Editing a nanobody against an ATP-cone domain protein

The target is an ATP-cone domain-containing protein from Candidatus Methanofastidiosa, and the sequence used here may be a single domain of it.

Target sequence: MTDVIKRDGRRERFDEEKLKASILAAAREAGVMSKRGVEDLIENVSATVIAFSRGKKEVETKTLKDMILTDLDRVEKRISEAWREFDRTKQ

Starting nanobody (VHH) sequence: QLQLVESGGGLVQAGGSLRLSCTASGSYLNIGWFRQGPGKEREFVAVIFVSKDKAYYVDSVKGRFTISRDNAKNTLYLQMNSLKSEDTAVYYCAAYDPGYGGRWYWGKGTRVTVSS

The two are predicted to dock like this:
Amino acid sequence: MTDVIKRDGRRERFDEEKLKASILAAAREAGVMSKRGVEDLIENVSATVIAFSRGKKEVETKTLKDMILTDLDRVEKRISEAWREFDRTKQ
Amino acid sequence: QLQLVESGGGLVQAGGSLRLSCTASGSYLNIGWFRQGPGKEREFVAVIFVSKDKAYYVDSVKGRFTISRDNAKNTLYLQMNSLKSEDTAVYYCAAYDPGYGGRWYWGKGTRVTVSS
């Protein structure tokens, strides 16, 4: 069982479906839901992060985000750009 | 298509060292190692994110294992030191290929047995 350490120091349980939903929301915002293989892309990017998280008692949100954004920047930058924009408007 | 070929597995005594290699036949975004011990699920060991040249490790191997790359040979290494019986597993090289909608590719694995 893995806890996620939020940017403000709060702890919450790692939820892999919440992670995938965040990537999916960014894909919708970027207008790329019709891209062939988008579901596979989300799964593959999430799988590495999920496996990494399972090997740890706690992980920082920043670390998980950096891992996902790094892969998205190479594979489908429109999704990573939408994600970064959401983060900026959130704070 | 991306092909991954592991080598370097074998029998080693506890406290010993072993170096695994994985040669890739193409490009990838990240590449790393997973392992599957007897009767266990496959688990993450280490990964390197190529674009940032940054490595991440599972807690149980941190400080004992080092992942590295030789870009000229398109080869990934895992230096395993201070080996324990708990490290006994089939070790798999795995990489993410962005071609054809993005896919993870796996090698066939190399067996590491740590004896007391």

The site is mostly helical. It mixes hydrophobic target residues such as L41, F52 and M67 with the polar N44 and T48 and the charged D40, D71 and R74, while loops supply K35, K56 and E76. Numbering is sequential along each chain and follows no antibody scheme.

All structures and outcomes here are computed rather than measured, with binding predicted from a model's score for the interface. Edits are always to the binder, and each variant is compared with the parent sequence, meaning the best design so far.

Q: What happens with F to N at position 49, S to P at position 51 and G to Y at position 102?

A: Binder F49 rests on target M67, T70 and D71, S51 lies against target R74, and G102 grazes target N44. The variant is expected to be a weaker binder, and it has no reliable modelled placement. Losing the ring at 49 is a plausible cause, though any of the edits could contribute.

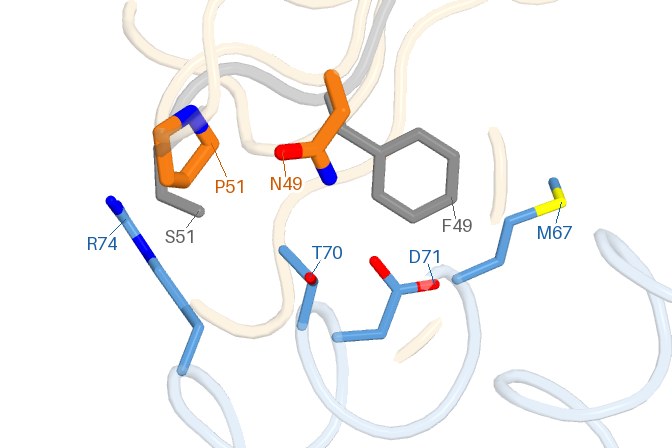
F to N at position 49 and S to P at position 51, with old side chains in gray, new ones in orange, and target M67, T70, D71 and R74 in blue. Each close-up shows one of several predicted models, with close polar atoms joined by dashes; the description keeps to bonds found in a majority of the models.

Q: What does R to S at position 103 do?

A: Binder R103 has no lasting contact with the target. The variant is far inferior by the score and cannot be placed with confidence. Direct contacts do not explain this.

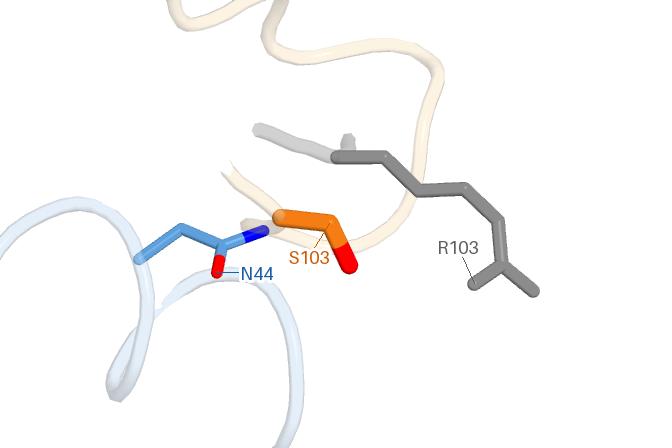
R to S at position 103, overlaid on the parent's pose, with target N44.

Q: How about F to L at position 49, Y to S at position 56 and P to R at position 98?

A: Binder F49 covers target M67, T70 and D71, Y56 covers target F52, T63 and M67, and P98 has no consistent partner. A much weaker binder is expected, with no dependable pose. Removing both rings around target M67 probably strips away hydrophobic packing.

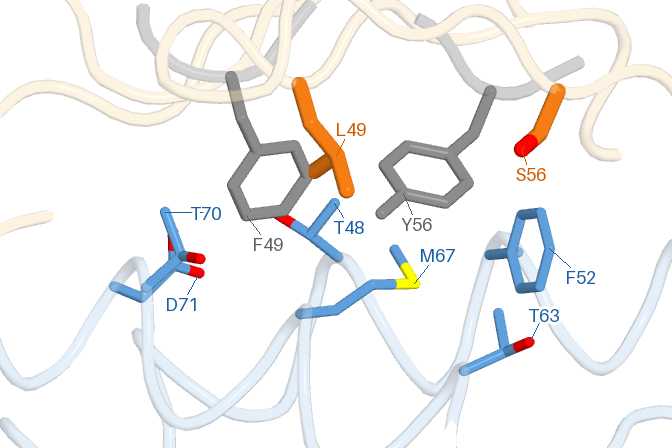
F to L at position 49 and Y to S at position 56, with target F52, T63, M67, T70 and D71.

Q: What follows from Y to G at position 96 and G to S at position 99?

A: Binder Y96 leans on target N44, while G99 makes no regular contact. This variant is superior by the score and becomes the parent sequence. G96 has no steady partner, and S99 brushes target L41 and V75. Binder P98 now lies on target N44, V45 and D71, so removing the bulky tyrosine may let the loop settle differently, although neither edit is tested alone.

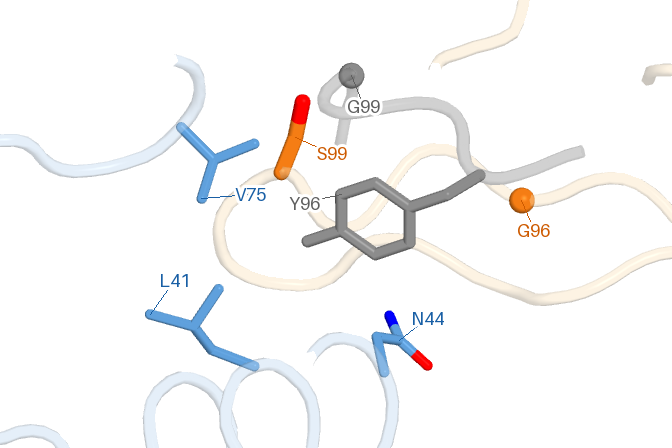
Y to G at position 96 and G to S at position 99, with target L41, N44 and V75.

Q: What about V to Q at position 50 with Y to N at position 100?

A: Binder V50 does not consistently reach the target, whereas Y100 sits against target G37, V38 and L41. The pair is expected to give a much weaker binder, and its placement is uncertain. Asparagine may be too small and polar for that nonpolar patch, or glutamine may disturb the nanobody itself.

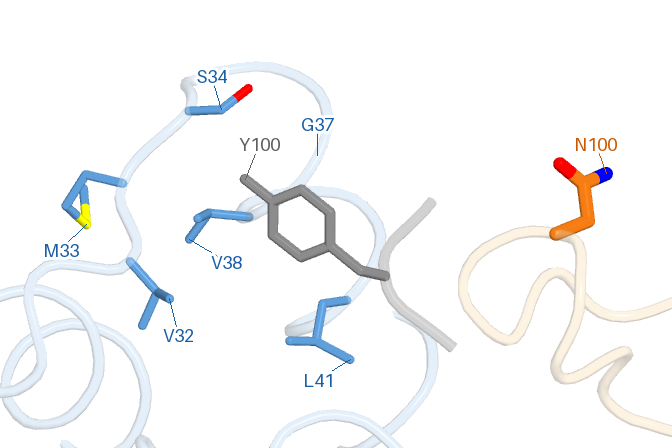
Y to N at position 100, overlaid on the parent's pose, with target residues including G37, V38 and L41.

Q: How do K to F at position 52 and P to N at position 98 fare?

A: Binder K52 touches target T70, and P98 meets target N44, V45 and D71. By the score the variant is far inferior, and no trustworthy pose emerges. Proline restricts the backbone, so its loss may loosen the loop, but the new phenylalanine could also be responsible.

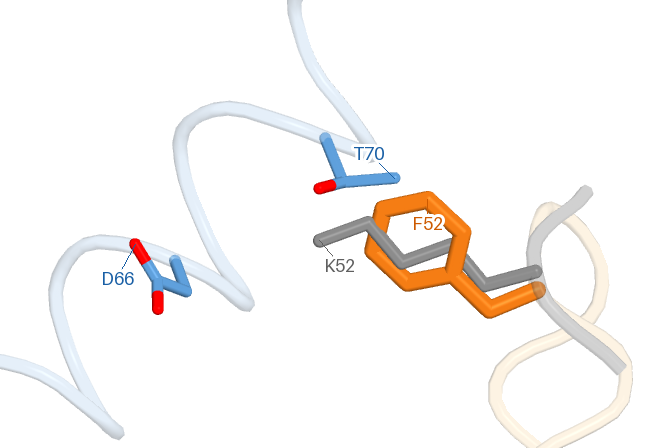
K to F at position 52, with target D66 and T70.

Q: What is the effect of G to D at position 101?

A: Binder G101 lightly touches target G37 and D40. This edit is expected to make a much weaker binder. The model cannot settle on a placement, but repulsion between the new aspartate and target D40 is a reasonable inference.

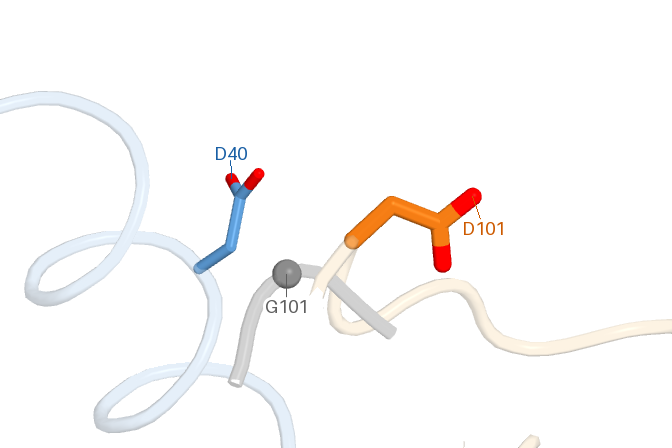
G to D at position 101, overlaid on the parent's pose, with target D40.

Q: What comes of V to A at position 50 and Y to F at position 56?

A: Binder V50 has no stable contact, and Y56 lies across target F52, T63 and M67. The variant is inferior by the score. F56 keeps the same partners and A50 skims target R74, while binder Y28 and D97 gain backbone hydrogen bonds to target R74 and N44, respectively. These contacts do not account for the decline, though the tyrosine hydroxyl or the valine's bulk may matter.

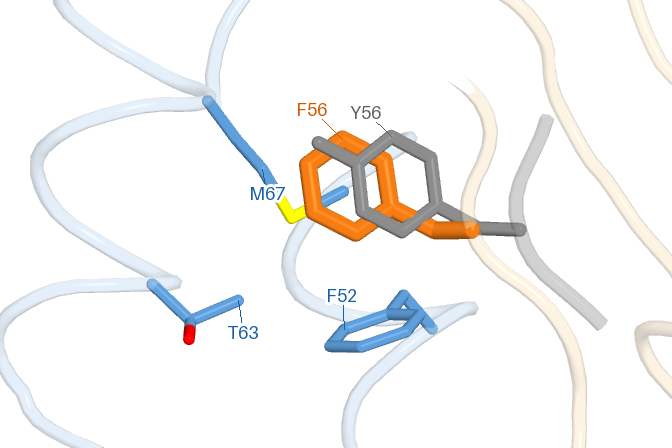
Y to F at position 56, with target F52, T63 and M67.

Q: What happens with L to N at position 29 and G to L at position 101?

A: Binder L29 rests against target R74, and G101 grazes target G37 and D40. Predicted binding is about unchanged, and the parent sequence stays. N29 keeps the packing and adds a hydrogen bond to target R74, while L101 lies against target D40. Both edits may be tolerated, or their effects may cancel.

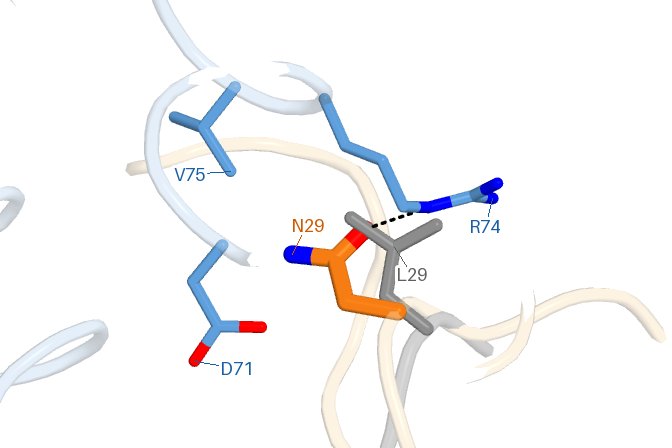
L to N at position 29, with target D71, R74 and V75.

Q: How about K to N at position 52, Y to L at position 56 and P to L at position 98?

A: Binder K52 meets target T70, Y56 covers target F52, T63 and M67, and P98 sits on target N44, V45 and D71. The result is far inferior by the score and lacks a reliable pose. Leucine is hydrophobic, but it probably replaces neither a flat aromatic face nor proline's rigidity.

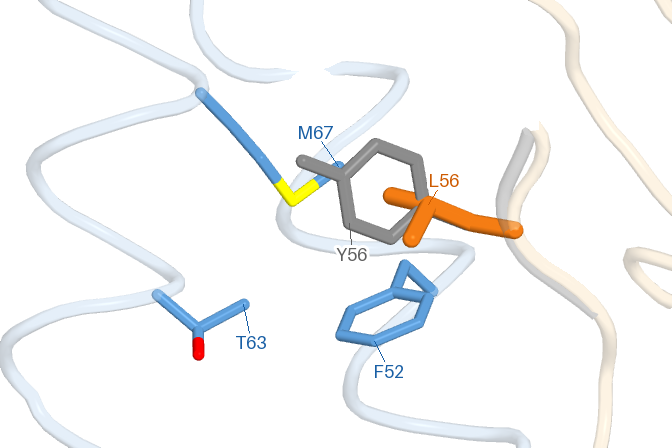
Y to L at position 56, overlaid on the parent's pose, with target F52, T63 and M67.

Q: What do S to D at position 99 and G to V at position 101 do?

A: Both binder residues make only light contact, S99 with target L41 and V75, and G101 with target G37 and D40. A much weaker binder is expected, and its position on the target is unresolved. A charge beside hydrophobic residues may be costly, and valine, which branches close to the backbone, may strain the loop in a way leucine does not.

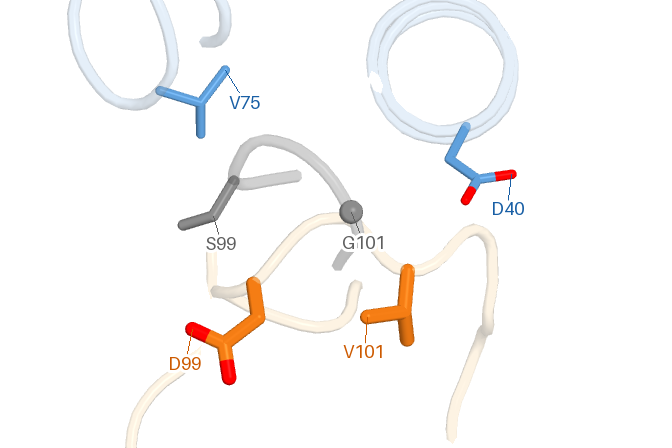
S to D at position 99 and G to V at position 101, with target D40 and V75.

Q: What follows from V to G at position 50, S to T at position 51 and D to P at position 97?

A: Binder V50 has no regular partner, S51 lies on target R74, and D97 just reaches target N44. The variant is expected to be a weaker binder. G50 brushes target T70 and R74, T51 loses steady contact, and P97 presses on target N44. Binder L29 gains a backbone hydrogen bond to target R74, but K52 leaves target T70. Glycine and proline may shift the loops unfavorably.

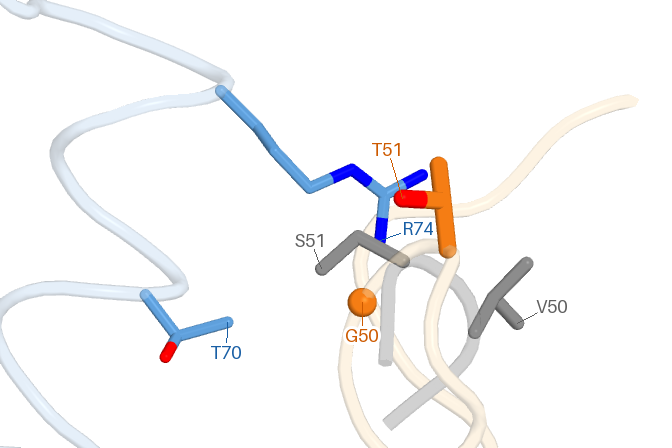
V to G at position 50 and S to T at position 51, with target T70 and R74.

Q: How do Y to L at position 56 and Y to E at position 100 fare?

A: Binder Y56 engages target F52, T63 and M67, and Y100 engages target G37, V38 and L41. By the score this variant is far inferior, with no convincing placement. It probably suffers from giving up rings on separate nonpolar patches, and glutamate also brings negative charge toward target D40.

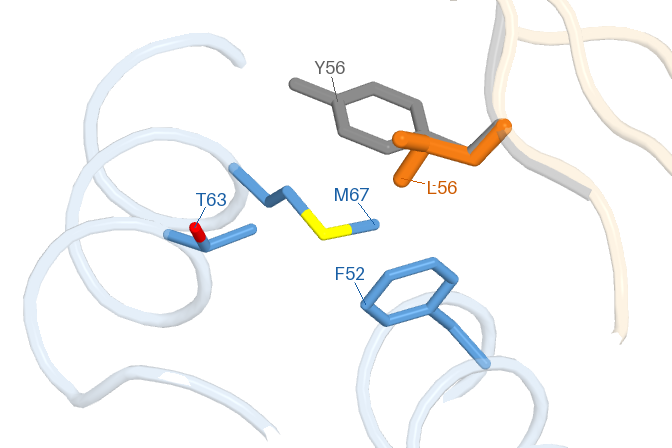
Y to L at position 56, overlaid on the parent's pose, with target F52, T63 and M67.

Q: What is the effect of N to Y at position 30?

A: Binder N30 forms a hydrogen bond with target D71. The edit is expected to yield a much weaker binder, which the model cannot place reliably. Tyrosine is likely too long to fit here while preserving that bond.

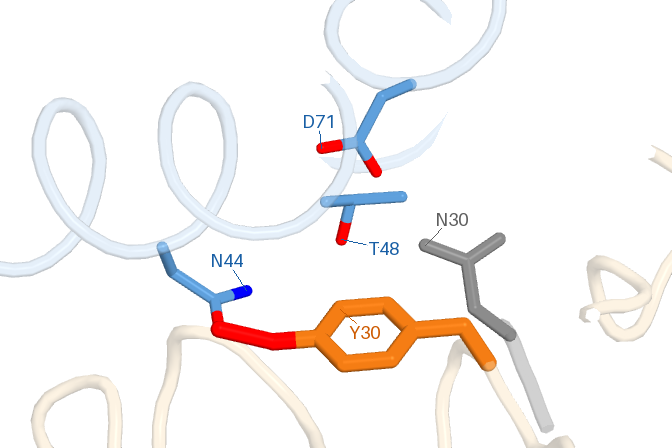
N to Y at position 30, with target N44, T48 and D71.

Q: What does S to T at position 51 do alone?

A: Binder S51 sits against target R74. The variant is about level by the score and is not carried forward. T51 keeps that contact. Hydrogen bonds appear from binder Y28, N30 and D97 to target R74, T48 and N44, respectively, while one from binder G102 to target N44 disappears. This suggests that the earlier decline involving T51 depends on the accompanying edits at 50 or 97.

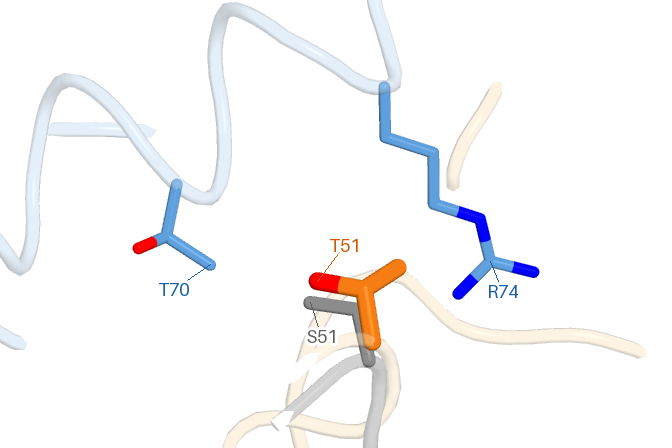
S to T at position 51, with target T70 and R74.

Q: What comes of N to H at position 30, K to G at position 52 and Y to F at position 100?

A: Binder N30 bonds to target D71, K52 touches target T70, and Y100 lies on target G37, V38 and L41. The variant is expected to be a stronger binder and becomes the parent sequence. H30 hydrogen bonds to both target D71 and T48 and also rests on T48, which binder V47 no longer does. G52 and F100 make no lasting contact. Histidine, more compact than tyrosine and able to bridge polar groups, may supply the gain, but its effect is not isolated.

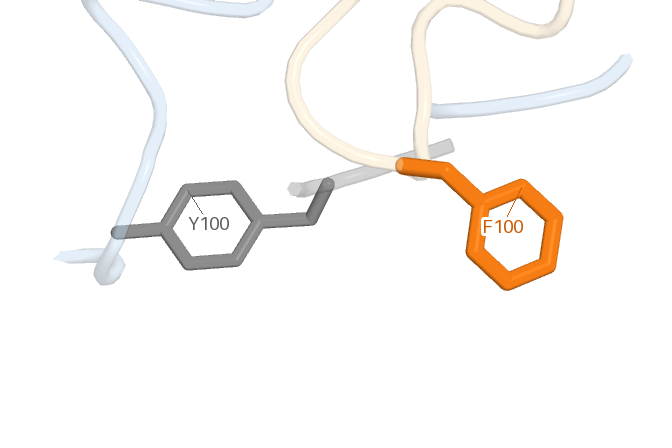
Y to F at position 100, with the earlier binder overlaid on the variant's pose and no target residue near enough to draw.

Q: What about G to R at position 96?

A: Binder G96 has no consistent contact with the target. This variant is far superior by the score and becomes the parent sequence. R96 forms a salt bridge with target D71. The backbones of binder G101 and target L41 now share a hydrogen bond, and binder W104 gains contact with target N44. Arginine probably succeeds by reaching the acidic side chain with a positive charge that neither tyrosine nor glycine offers.

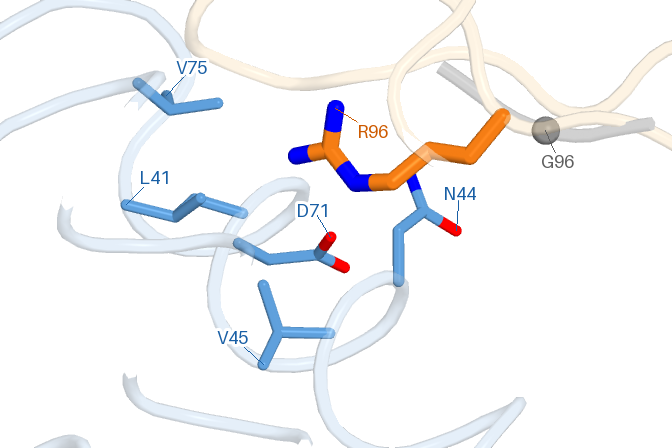
G to R at position 96, with target L41, N44, V45, D71 and V75.

Q: What happens with F to Y at position 49, S to A at position 51, F to Y at position 100 and W to I at position 104?

A: Binder F49 covers target M67, T70 and D71, and S51 grazes target T70 and R74. Binder F100 by now lies against target K35, R36, G37, V38, L41 and E76, and W104 against target N44 and T48. A stronger binder is expected, and all these edits enter the parent sequence. Y49 and A51 keep their predecessors' contacts, Y100 retains target K35, G37, L41 and E76, and I104 only skims target N44 and T48. Binder L29 loses target V75, and G101 loses its bond to target L41. The contacts do not explain the gain, and no single edit can be credited.

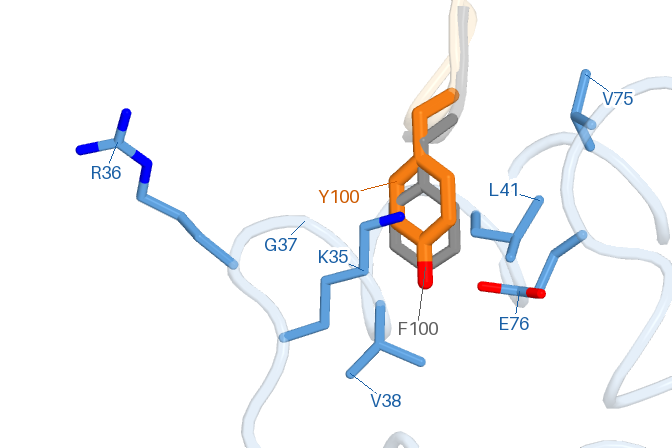
F to Y at position 100, with target K35, R36, G37, V38, L41, V75 and E76.

Q: How do Y to A at position 49 and Y to K at position 56 fare?

A: Binder Y49 rests on target M67, T70 and D71, and Y56 on target F52, T63 and M67. The variant is far inferior by the score and has no dependable pose. A methyl group and a flexible charged chain are probably poor substitutes for the rings around target M67.

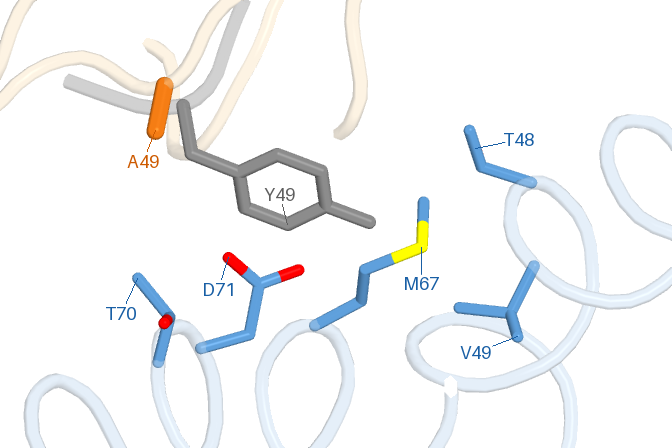
Y to A at position 49, overlaid on the parent's pose, with target T48, V49, M67, T70 and D71.

The best design overall differs from the start by H30, Y49, A51, G52, R96, S99 and I104. It is expected to be a much stronger binder than the starting nanobody, and its interface is predicted with confidence.

Final sequence: QLQLVESGGGLVQAGGSLRLSCTASGSYLHIGWFRQGPGKEREFVAVIYVAGDKAYYVDSVKGRFTISRDNAKNTLYLQMNSLKSEDTAVYYCAARDPSYGGRIYWGKGTRVTVSS

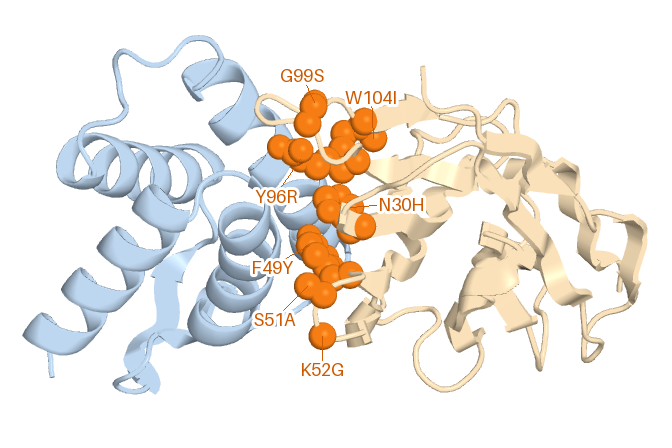
The final complex, with the target in pale blue, the binder in pale orange and side chains that differ from the start as orange spheres.

The predictions favor aromatic rings at binder positions 49 and 56, covering the target surface around F52, M67 and T70. The best design has tyrosine at both. Every variant lacking either ring fares worse, although each carries other edits too. A ring is likewise favored at binder position 100, near target G37 and L41.

Around target D71, the predictions favor a compact hydrogen-bonding residue such as histidine at binder position 30, and arginine at 96. That arginine gives the clearest gain from a single edit, though its salt bridge is not among the contacts identified in the final complex. Unedited binder residues complete the modelled interface: L29 on target D71 and R74, F34 and F44 around target A51, D59 in a salt bridge with target K56, and the backbones of G101 and G102 bonded to target N44.

The predictions disfavor tyrosine at binder position 30, aspartate at 101 and serine in place of R103. Less directly, combined edits argue against acidic residues at binder positions 99 and 100, and against replacing V50 or P98.